# Changing a minibinder against a bS18 acetyltransferase

The target is [ribosomal protein bS18]-alanine N-acetyltransferase from a Clostridia bacterium: MIQTVPFAPEHAVKAAALERICFSAPWSETELLASSALPNAIYISALCDGEFSGYAGMYTVQDEGEINNIAVFPDLRRRGVGGALVRALCDAGRAAGLRRLTLEVRASNGAALSLYEKNGFYRVGLRRGYYTAPKEDAVLLDKDL

The starting design is a 92-residue minibinder: MELSEEFFDEFLELLREFRREFPDSPIFADKNFYRRLMRALALFMKDPSPEKEERVLSLLERLKEVDPEYAERLIRMFREYIEDISEYYRSQ

Structure prediction before any mutation:
């Protein structure tokens, strides 16, 4: 059973471990706790059978949410955890009165593109050379709430 | 509204305006820069110190490469926040 809950301090150790798997410049436990506690941060954890399985985060700016992260442990990615996180961000955004969610995805990341599009996001543009290491274009995606 | 909440809302709004005016800037095209700035702000706002203050300022100074006027506005906003929280603690 996949459950989504607000990101909490007890999730930070595993979230930091996940950062080291997923990102070239991973955030530490301390940095995750600080960032998730910012006034306009909305961070959500996914629990799979009670176990921390992933997290997602966004920052609100006026009536829009800018999704900055979604990460799921690799061996759990095919169990619907990513979709649950995306839907939870949308639900939290609606509850917060947001009009739109936005994000960027590496153009080569077909799995992430498919995930977001299946959840009602649509492509709005391309930003050339947006990513580094390696250099890569970003696909820009929006969803109206 | 808390001092930190008011500051952060206004800061992010100005930063978003700046990013939208210069969408192709190499600095704004670098997702790692954004993550570094947010991380530095989060650490400062959680537990202020001169070291963390300087870390934030150094990242904001780099934004002058994109546009000195917007960068100066962000720097002034951050410094006003520092002054506000300093006065708050002295009045306690």
């Amino acid at each position: 059973m996949i459950q989504t809950v607000p990101f909490a301090p007890e999730h930070a150790v595993k979230a930091a471990a996940l950062e080291r798997i997923c990102f070239s410049a991973p955030w530490s436990e301390t940095e995750l706790l600080a960032s998730s506690a910012l006034p306009n941060a909305i961070y959500i954890s996914a629990l799979c059978d009670g176990e921390f399985s992933g997290y997602a985060g966004m920052y609100t700016v006026q009536d829009e949410g800018e999704i900055n992260n979604i990460a799921v442990f690799p061996d759990l990615r095919r169990r619907g955890v990513g979709g649950a996180l995306v839907r939870a961000l949308c639900d939290a955004g609606r509850a917060a009165g947001l009009r739109r969610l936005t994000l960027e995805v590496r153009a080569s990341n077909g799995a992430a593109l498919s995930l977001y599009e299946k959840n009602g996001f649509y492509r709005v543009g391309l930003r050339r050379g947006y990513y580094t290491a390696p250099k890569e274009d970003a696909v820009l995606l929006d969803k109206d709430l | 509204m808390e001092l930190s909440e008011e500051f952060f809302d206004e800061f992010l709004e100005l930063l978003r305006e700046f990013r939208r005016e210069f969408p192709d800037s190499p600095i704004f095209a670098d997702k790692n820069f954004y993550r570094r700035l947010m991380r530095a702000l989060a650490l400062f706002m959680k537990d202020p110190s001169p070291e963390k203050e300087e870390r934030v300022l150094s990242l904001l100074e780099r934004l002058k490469e994109v546009d000195p006027e917007y960068a100066e506005r962000l720097i002034r906003m951050f410094r006003e926040y520092i002054e506000d929280i300093s006065e708050y603690y002295r009045s306690q």

The binder's first helix lies along the target's Pro39, Val61 and Gln62 and the acidic strand residues Glu64 and Glu66. Its second helix faces the target's Trp27, Glu31, Leu38 and Tyr59, and the loop between the helices reaches target Tyr130.

All structures and outcomes here are model predictions, with no experiment behind them. Each trial changes the template, meaning the leading design at that point, and is compared with it.

## Trial 1: M45Y

What does an aromatic ring do at position 45, in the binder's second helix?

Result: M45Y is favored by the calculation and becomes the template. Tyr45 rests against target Leu38 and Pro39, as methionine does, and its broad ring may cover this nonpolar patch better. Elsewhere, binder Asp9 replaces Glu13 in hydrogen bonding to target Gln62, and binder Phe8 loses contact with target Asn40.

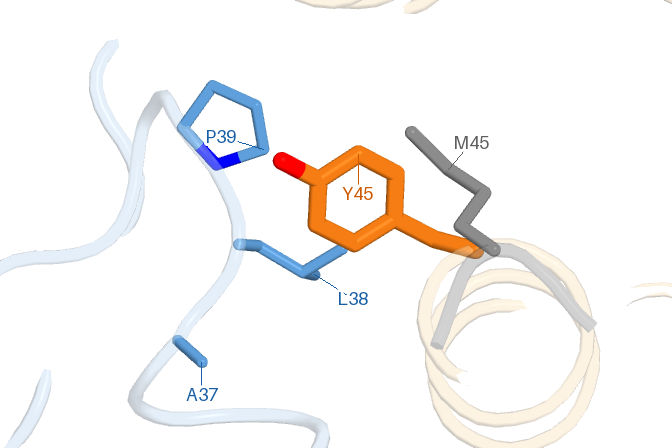
M45Y beside target Leu38 and Pro39, with the old side chain gray, the new one orange and target residues blue. Here and below, any dashes link polar atoms that lie close in one sampled model; some don't hold up in repeat predictions, and the text doesn't count them.

## Trial 2: R16E

What happens when position 16, in the first helix, reverses its charge?

Result: R16E is predicted to bind far worse and is discarded. Arg16 leans on target Val61 and forms a salt bridge with target Glu64. With glutamate, the model cannot place the binder reliably. A plausible cause is that attraction to this acidic patch turns into repulsion.

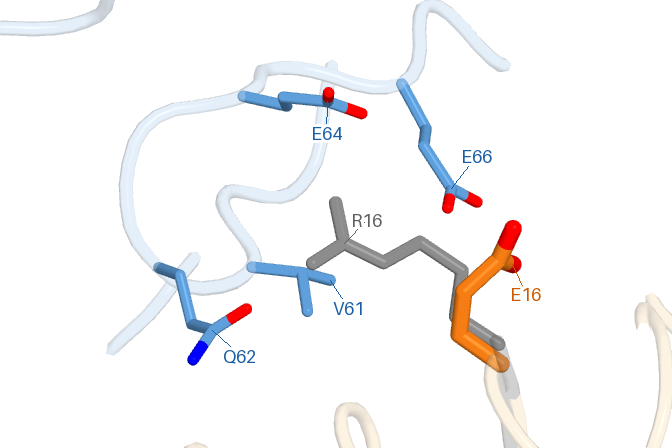
R16E with target Val61, Gln62, Glu64 and Glu66.

## Trial 3: L12M

How does methionine compare with leucine at position 12, in the first helix?

Result: The predicted effect of L12M is neutral, so the template stays. Both side chains sit against target Val61, which seems to accept either greasy partner. Binder Leu43 loses its contact with target Glu31.

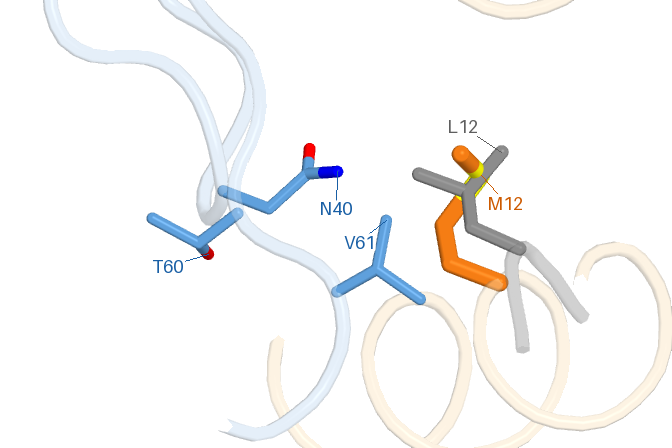
L12M near target Asn40, Thr60 and Val61.

## Trial 4: L12M, E13R and P23A

What if L12M comes with E13R next door and P23A in the following loop?

Result: The predicted effect is positive, and all three changes enter the template. Met12 still meets target Val61, and Arg13 lies against target Gln62 as glutamate does. Ala23 reaches target Arg127, whereas proline has no lasting contact.

Binder Asp30 gains a backbone hydrogen bond with target Tyr130, Phe8 regains target Asn40, and Arg16 gains a hydrogen bond to target Gln62 while Asp9 loses one. Since L12M alone is neutral, the benefit probably needs E13R, P23A or both.

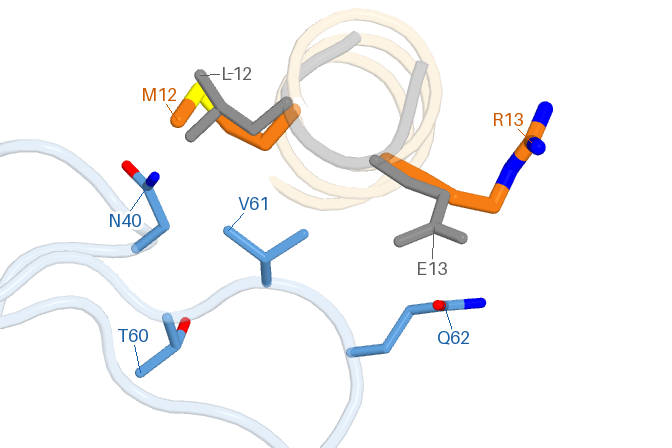
L12M and E13R with target Asn40, Val61 and Gln62.

## Trial 5: D9N

Does the charge at position 9, in the first helix, matter?

Result: The calculation is indifferent to D9N, which is not kept. Asp9 only grazes target Gln62 in this template and Asn9 has no regular partner, so there seems little to lose.

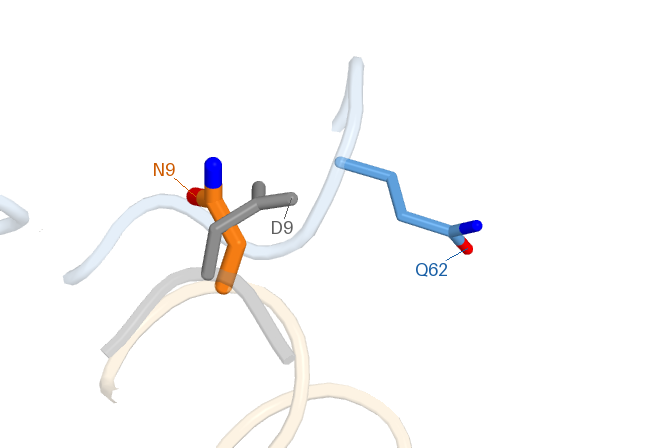
D9N near target Gln62.

## Trial 6: N32S

How does a smaller polar residue fare at position 32, early in the second helix?

Result: N32S leaves predicted binding about level and is set aside. Serine gives up asparagine's faint contact with target Thr132, which appears to contribute little.

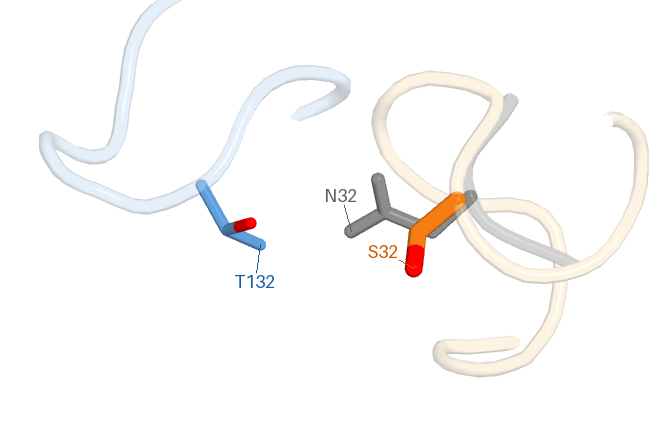
N32S near target Thr132.

## Trial 7: M12R, F28L and D30Q

What follows from M12R in the first helix, with F28L and D30Q in the loop?

Result: The calculation disfavors the set, and the template stands. Arg12 keeps target Val61, adds Tyr59 and hydrogen bonds to the Pro39 backbone. Leu28 loses phenylalanine's light touch on target Tyr130. Gln30 merely skims target Gly129 and Tyr130, where Asp30 hydrogen bonds with Tyr130 and Thr132.

Binder Arg19 also loses its salt bridge to target Glu66 and sits near the like charge of target Arg127. These losses may outweigh the gains, but no single change can be blamed.

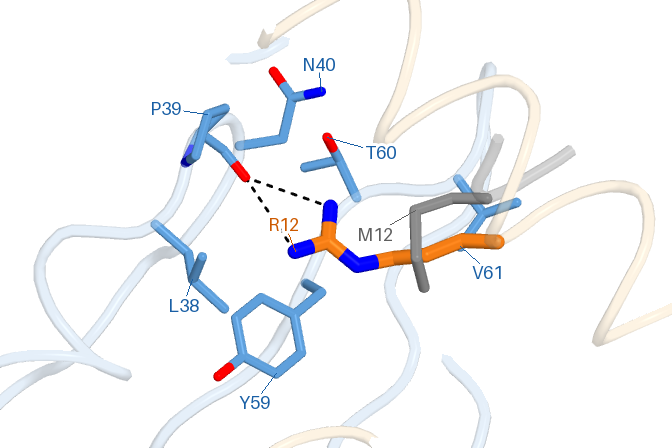
M12R among target Pro39, Tyr59 and Val61.

## Trial 8: F8D, D9P and K46R

How do F8D and D9P in the first helix combine with K46R in the second?

Result: The predicted effect is strongly negative, and none is kept. Phe8 nestles against target Leu38, Pro39 and Asn40, and aspartate abandons them all. Pro9 loses the marginal contact with target Gln62, while Arg46 meets target Ala34 more fully than lysine. Losing the nonpolar ring is a likely cost, although proline could also disturb the helix.

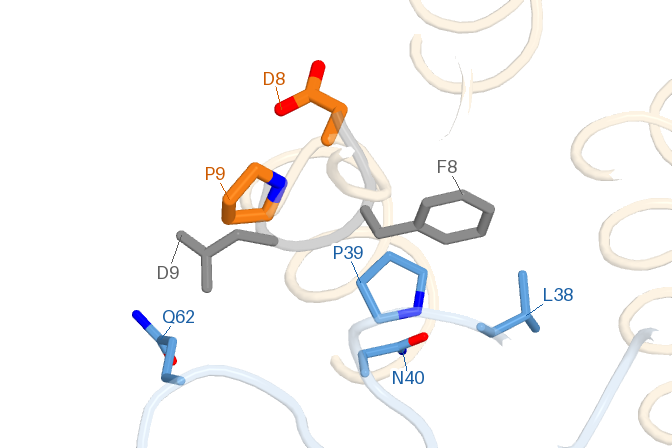
F8D and D9P with target Leu38, Pro39, Asn40 and Gln62.

## Trial 9: R39G

What if position 39, in the second helix, has no side chain?

Result: R39G is predicted to bind about as well as the template and is not adopted. Arg39 lies against target Trp27 and forms a salt bridge with Glu31, while glycine hardly reaches either. Binder Asp30 also loses hydrogen bonds to target Tyr130 and Thr132. New contacts may compensate: binder Asn32 meets target Ala25, Leu43 meets target Thr30, and the Arg35 backbone hydrogen bonds to target Trp27.

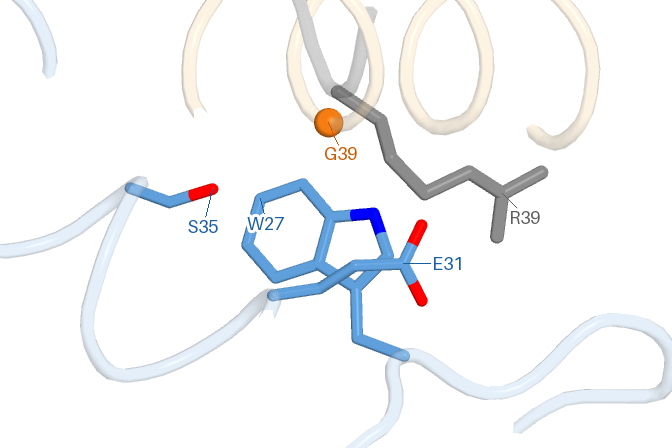
R39G with target Trp27, Glu31 and Ser35.

## Trial 10: R35V

How does a short, branched residue do at position 35, in the second helix?

Result: The calculation shows no clear preference, so R35V is left out. Arginine stretches along target Trp27, which valine only brushes. Binder Asp30 again loses hydrogen bonds, perhaps offset by binder Lys31 meeting target Tyr130 and the Phe28 backbone bonding to target Arg127.

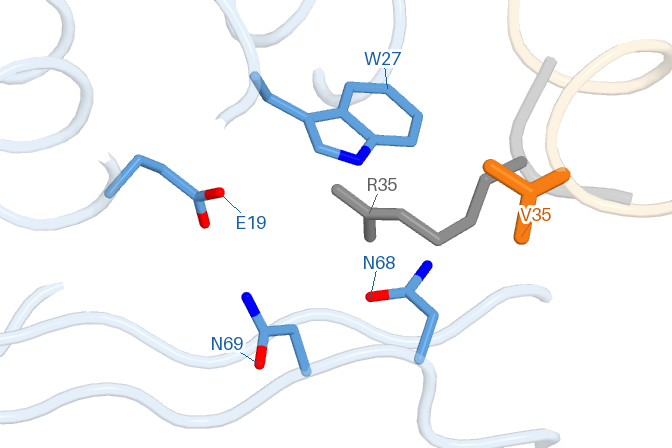
R35V with target Glu19, Trp27, Asn68 and Asn69.

## Trial 11: Y34E, R35A and R62E

What about Y34E and R35A in the second helix, with R62E in the third?

Result: This variant is predicted to bind worse and is dropped. Glu34 loses tyrosine's contact with target Tyr59, Ala35 scarcely reaches target Trp27, and position 62 stays off the interface. Binder Asp30 loses hydrogen bonds here too. Because valine is tolerated at 35, the lost Tyr34 ring is a reasonable suspect, though it is not tested alone.

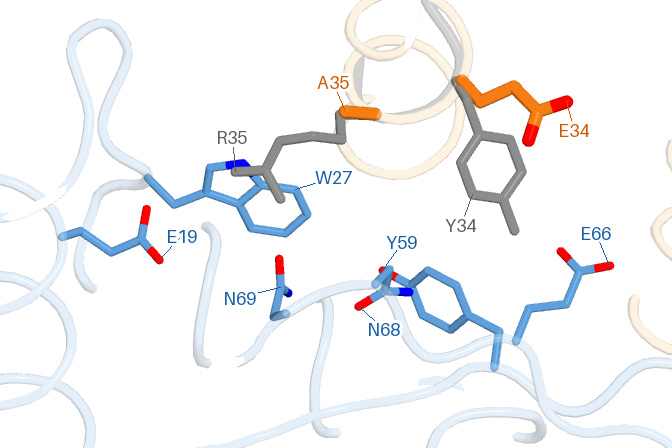
R35A and Y34E with target Trp27, Tyr59 and Glu66.

## Trial 12: K31E, R39Y and L43I

What comes of K31E in the loop, plus R39Y and L43I in the second helix?

Result: The calculation heavily disfavors them, leaving the template unchanged. Lys31 forms a salt bridge with target Glu104 and hydrogen bonds to the Ile67 backbone, and glutamate does neither. Tyr39 touches target Glu31 and Ala34 without a salt bridge, and Ile43 slips off target Glu31. Binder Arg20 also loses its salt bridge to target Glu64. With glycine tolerated at 39, the charge reversal at 31 may matter most, though the bulk of Tyr39 could contribute.

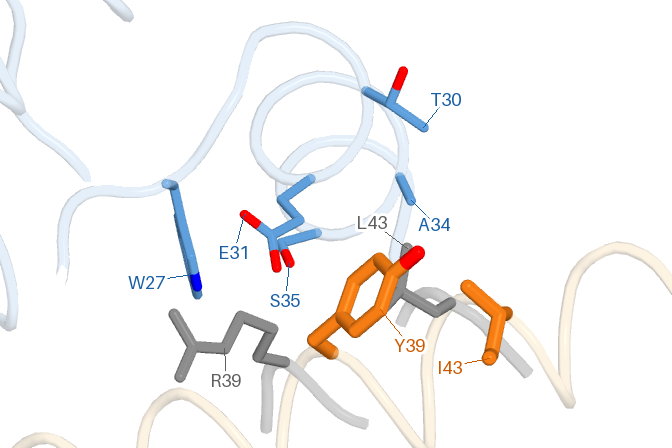
R39Y and L43I with target Trp27, Glu31 and Ala34.

## Trial 13: A29R, R39K and R76K

How does A29R in the loop fare with R39K and R76K in the second and fourth helices?

Result: The trio is predicted to bind better and becomes the template. Arg29 settles against target Tyr130, which alanine only grazes. Lys39 preserves the contact with target Trp27 and the salt bridge to Glu31, and position 76 remains away from the target. The longer side chain at 29 is the most visible explanation, but its share is not isolated.

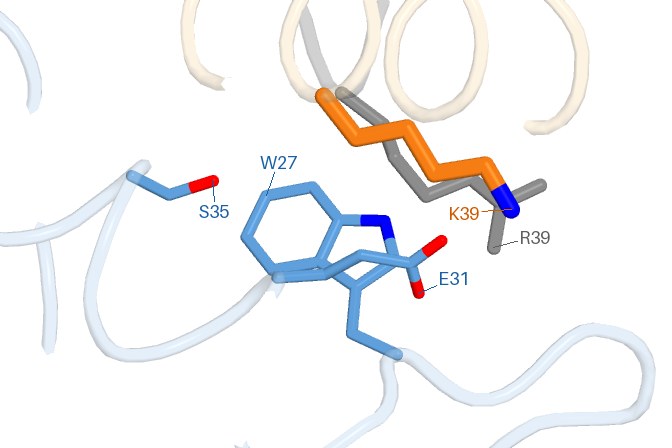
R39K with target Trp27, Glu31 and Ser35.

## Trial 14: D9E, M38Q and K39L

What happens with D9E in the first helix and M38Q and K39L in the second?

Result: The predicted effect is large and negative, so all are discarded. Glu9 has no persistent contact. Gln38 still meets target Tyr59, but is more polar than methionine. Leu39 keeps target Trp27 and Glu31 without the salt bridge. Binder Met12 loses target Val61, and Arg29 and Asp30 lose interactions with target Tyr130. Since R39G removes that salt bridge at no clear cost, poorer packing around position 38 may be involved.

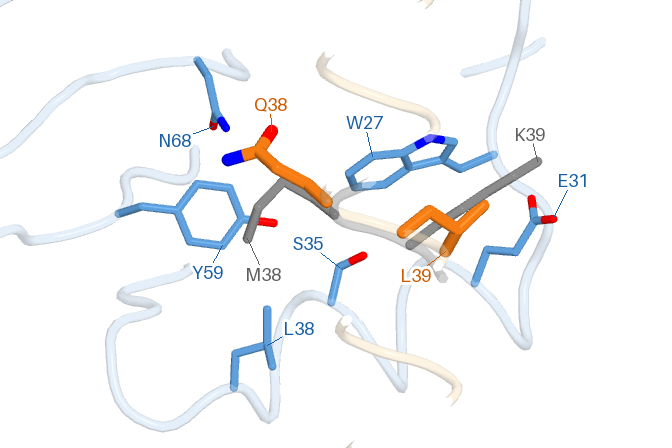
K39L and M38Q with target Trp27, Glu31 and Tyr59.

## Trial 15: R36E

What does reversing the charge at position 36, in the second helix, do?

Result: R36E makes little difference to the prediction and is not retained. Neither side chain engages the target, which probably explains the tolerance.

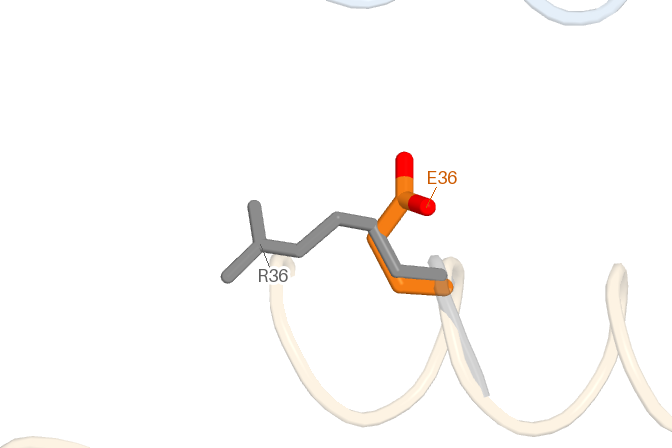
R36E, with no target residue close enough to draw.

## Trial 16: L14I, S49T and I85F

What of L14I in the first helix, S49T in a loop and I85F in the fourth helix?

Result: Predicted binding is essentially unchanged, and the template stays. None of these positions holds a target contact before or after. Binder Asp9 gains a hydrogen bond to the target Gln62 backbone, without evident benefit.

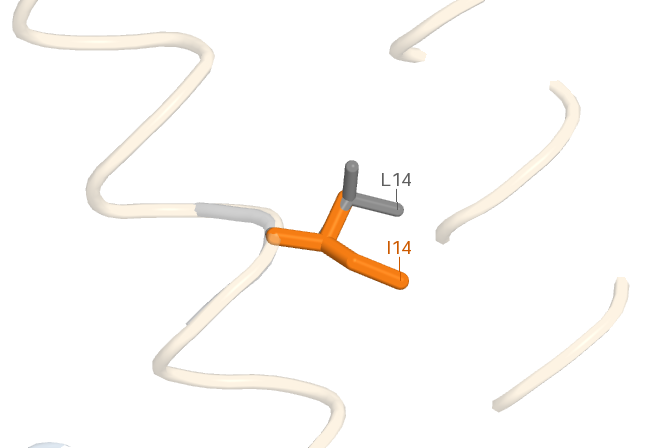
L14I, with no target residue in range.

## Trial 17: D30T

How does threonine compare with aspartate at loop position 30?

Result: D30T is disfavored by the calculation and is not kept. Asp30 contacts target Tyr131 and hydrogen bonds with the Tyr130 backbone and with Thr132, whereas threonine simply rests on Tyr130. Binder Arg29 loses target Tyr130, and Lys31 shifts from target Ile67 to Tyr130. Aspartate's short carboxylate side chain seems to position this loop well, consistent with the poorer D30Q combination.

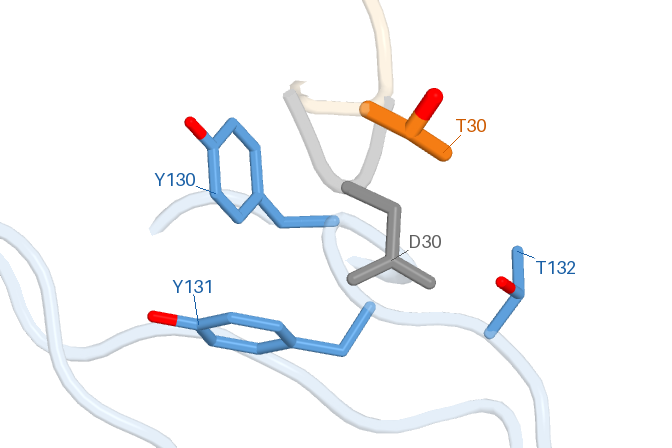
D30T with target Tyr130, Tyr131 and Thr132.

## Trial 18: M12T, A23E and R29Y

What does M12T in the first helix do alongside A23E and R29Y in the loop?

Result: The variant is predicted to bind much worse and is dropped. The smaller Thr12 still touches target Val61. Glu23 replaces alanine's packing against target Arg127 with a hydrogen bond from its own backbone, and Tyr29 meets target Gly129 instead of Tyr130. Binder Arg35 gains a hydrogen bond to target Asn69. These modest shifts do not explain so large a fall.

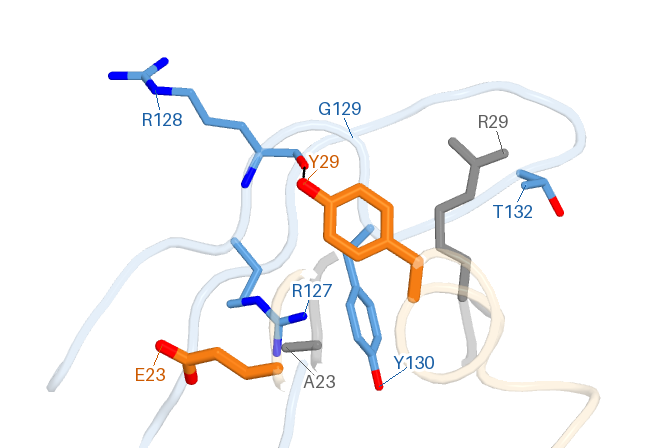
R29Y and A23E with target Arg127, Gly129 and Tyr130.

## The final design

The best design overall comes from trial 13 and carries L12M, E13R, P23A, A29R, R39K, M45Y and R76K. It is predicted to bind far better than the start, with a confidently modelled interface.

Its sequence is: MELSEEFFDEFMRLLREFRREFADSPIFRDKNFYRRLMKALALFYKDPSPEKEERVLSLLERLKEVDPEYAERLIKMFREYIEDISEYYRSQ

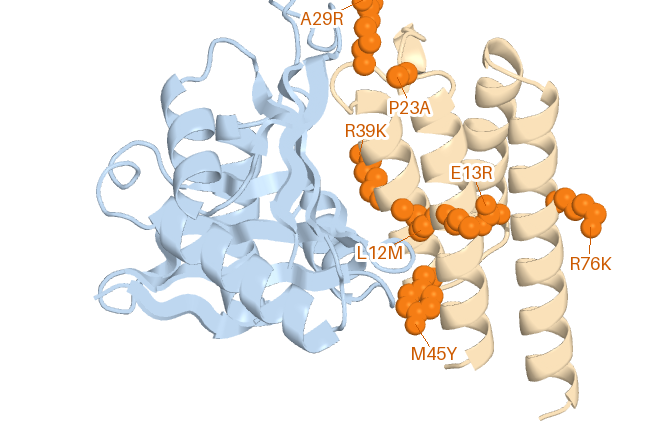
The final complex, with the target pale blue, the binder pale orange and side chains that differ from the start as orange spheres.

## What this target wants

The predictions favor positive charge facing the target's glutamates. Binder Arg16 and Arg20 pair with target Glu64, Arg19 with Glu66, and Lys31 with Glu104. The case for Arg16 is clearest, because it is tested alone.

They also favor nonpolar cover: aromatic rings at binder positions 8 and 45 over target Leu38 and Pro39, leucine or methionine at 12 against target Val61, and Met38, probably with Tyr34, against target Tyr59. In the binder's loop, aspartate is preferred at 30 for hydrogen bonding with target Tyr130 and Thr132. Arg13, Ala23 and Arg29 belong to favored combinations.

Binder positions 35 and 39 lie against target Trp27, yet each tolerates a smaller residue, and the changes tried away from the interface show no benefit of their own. The calculations argue against glutamate at 16 and threonine at 30. Less certainly, since the evidence comes from combined changes, they argue against acidic residues at 8, 31 and 34, polar ones at 12 and 38, and proline in the first helix.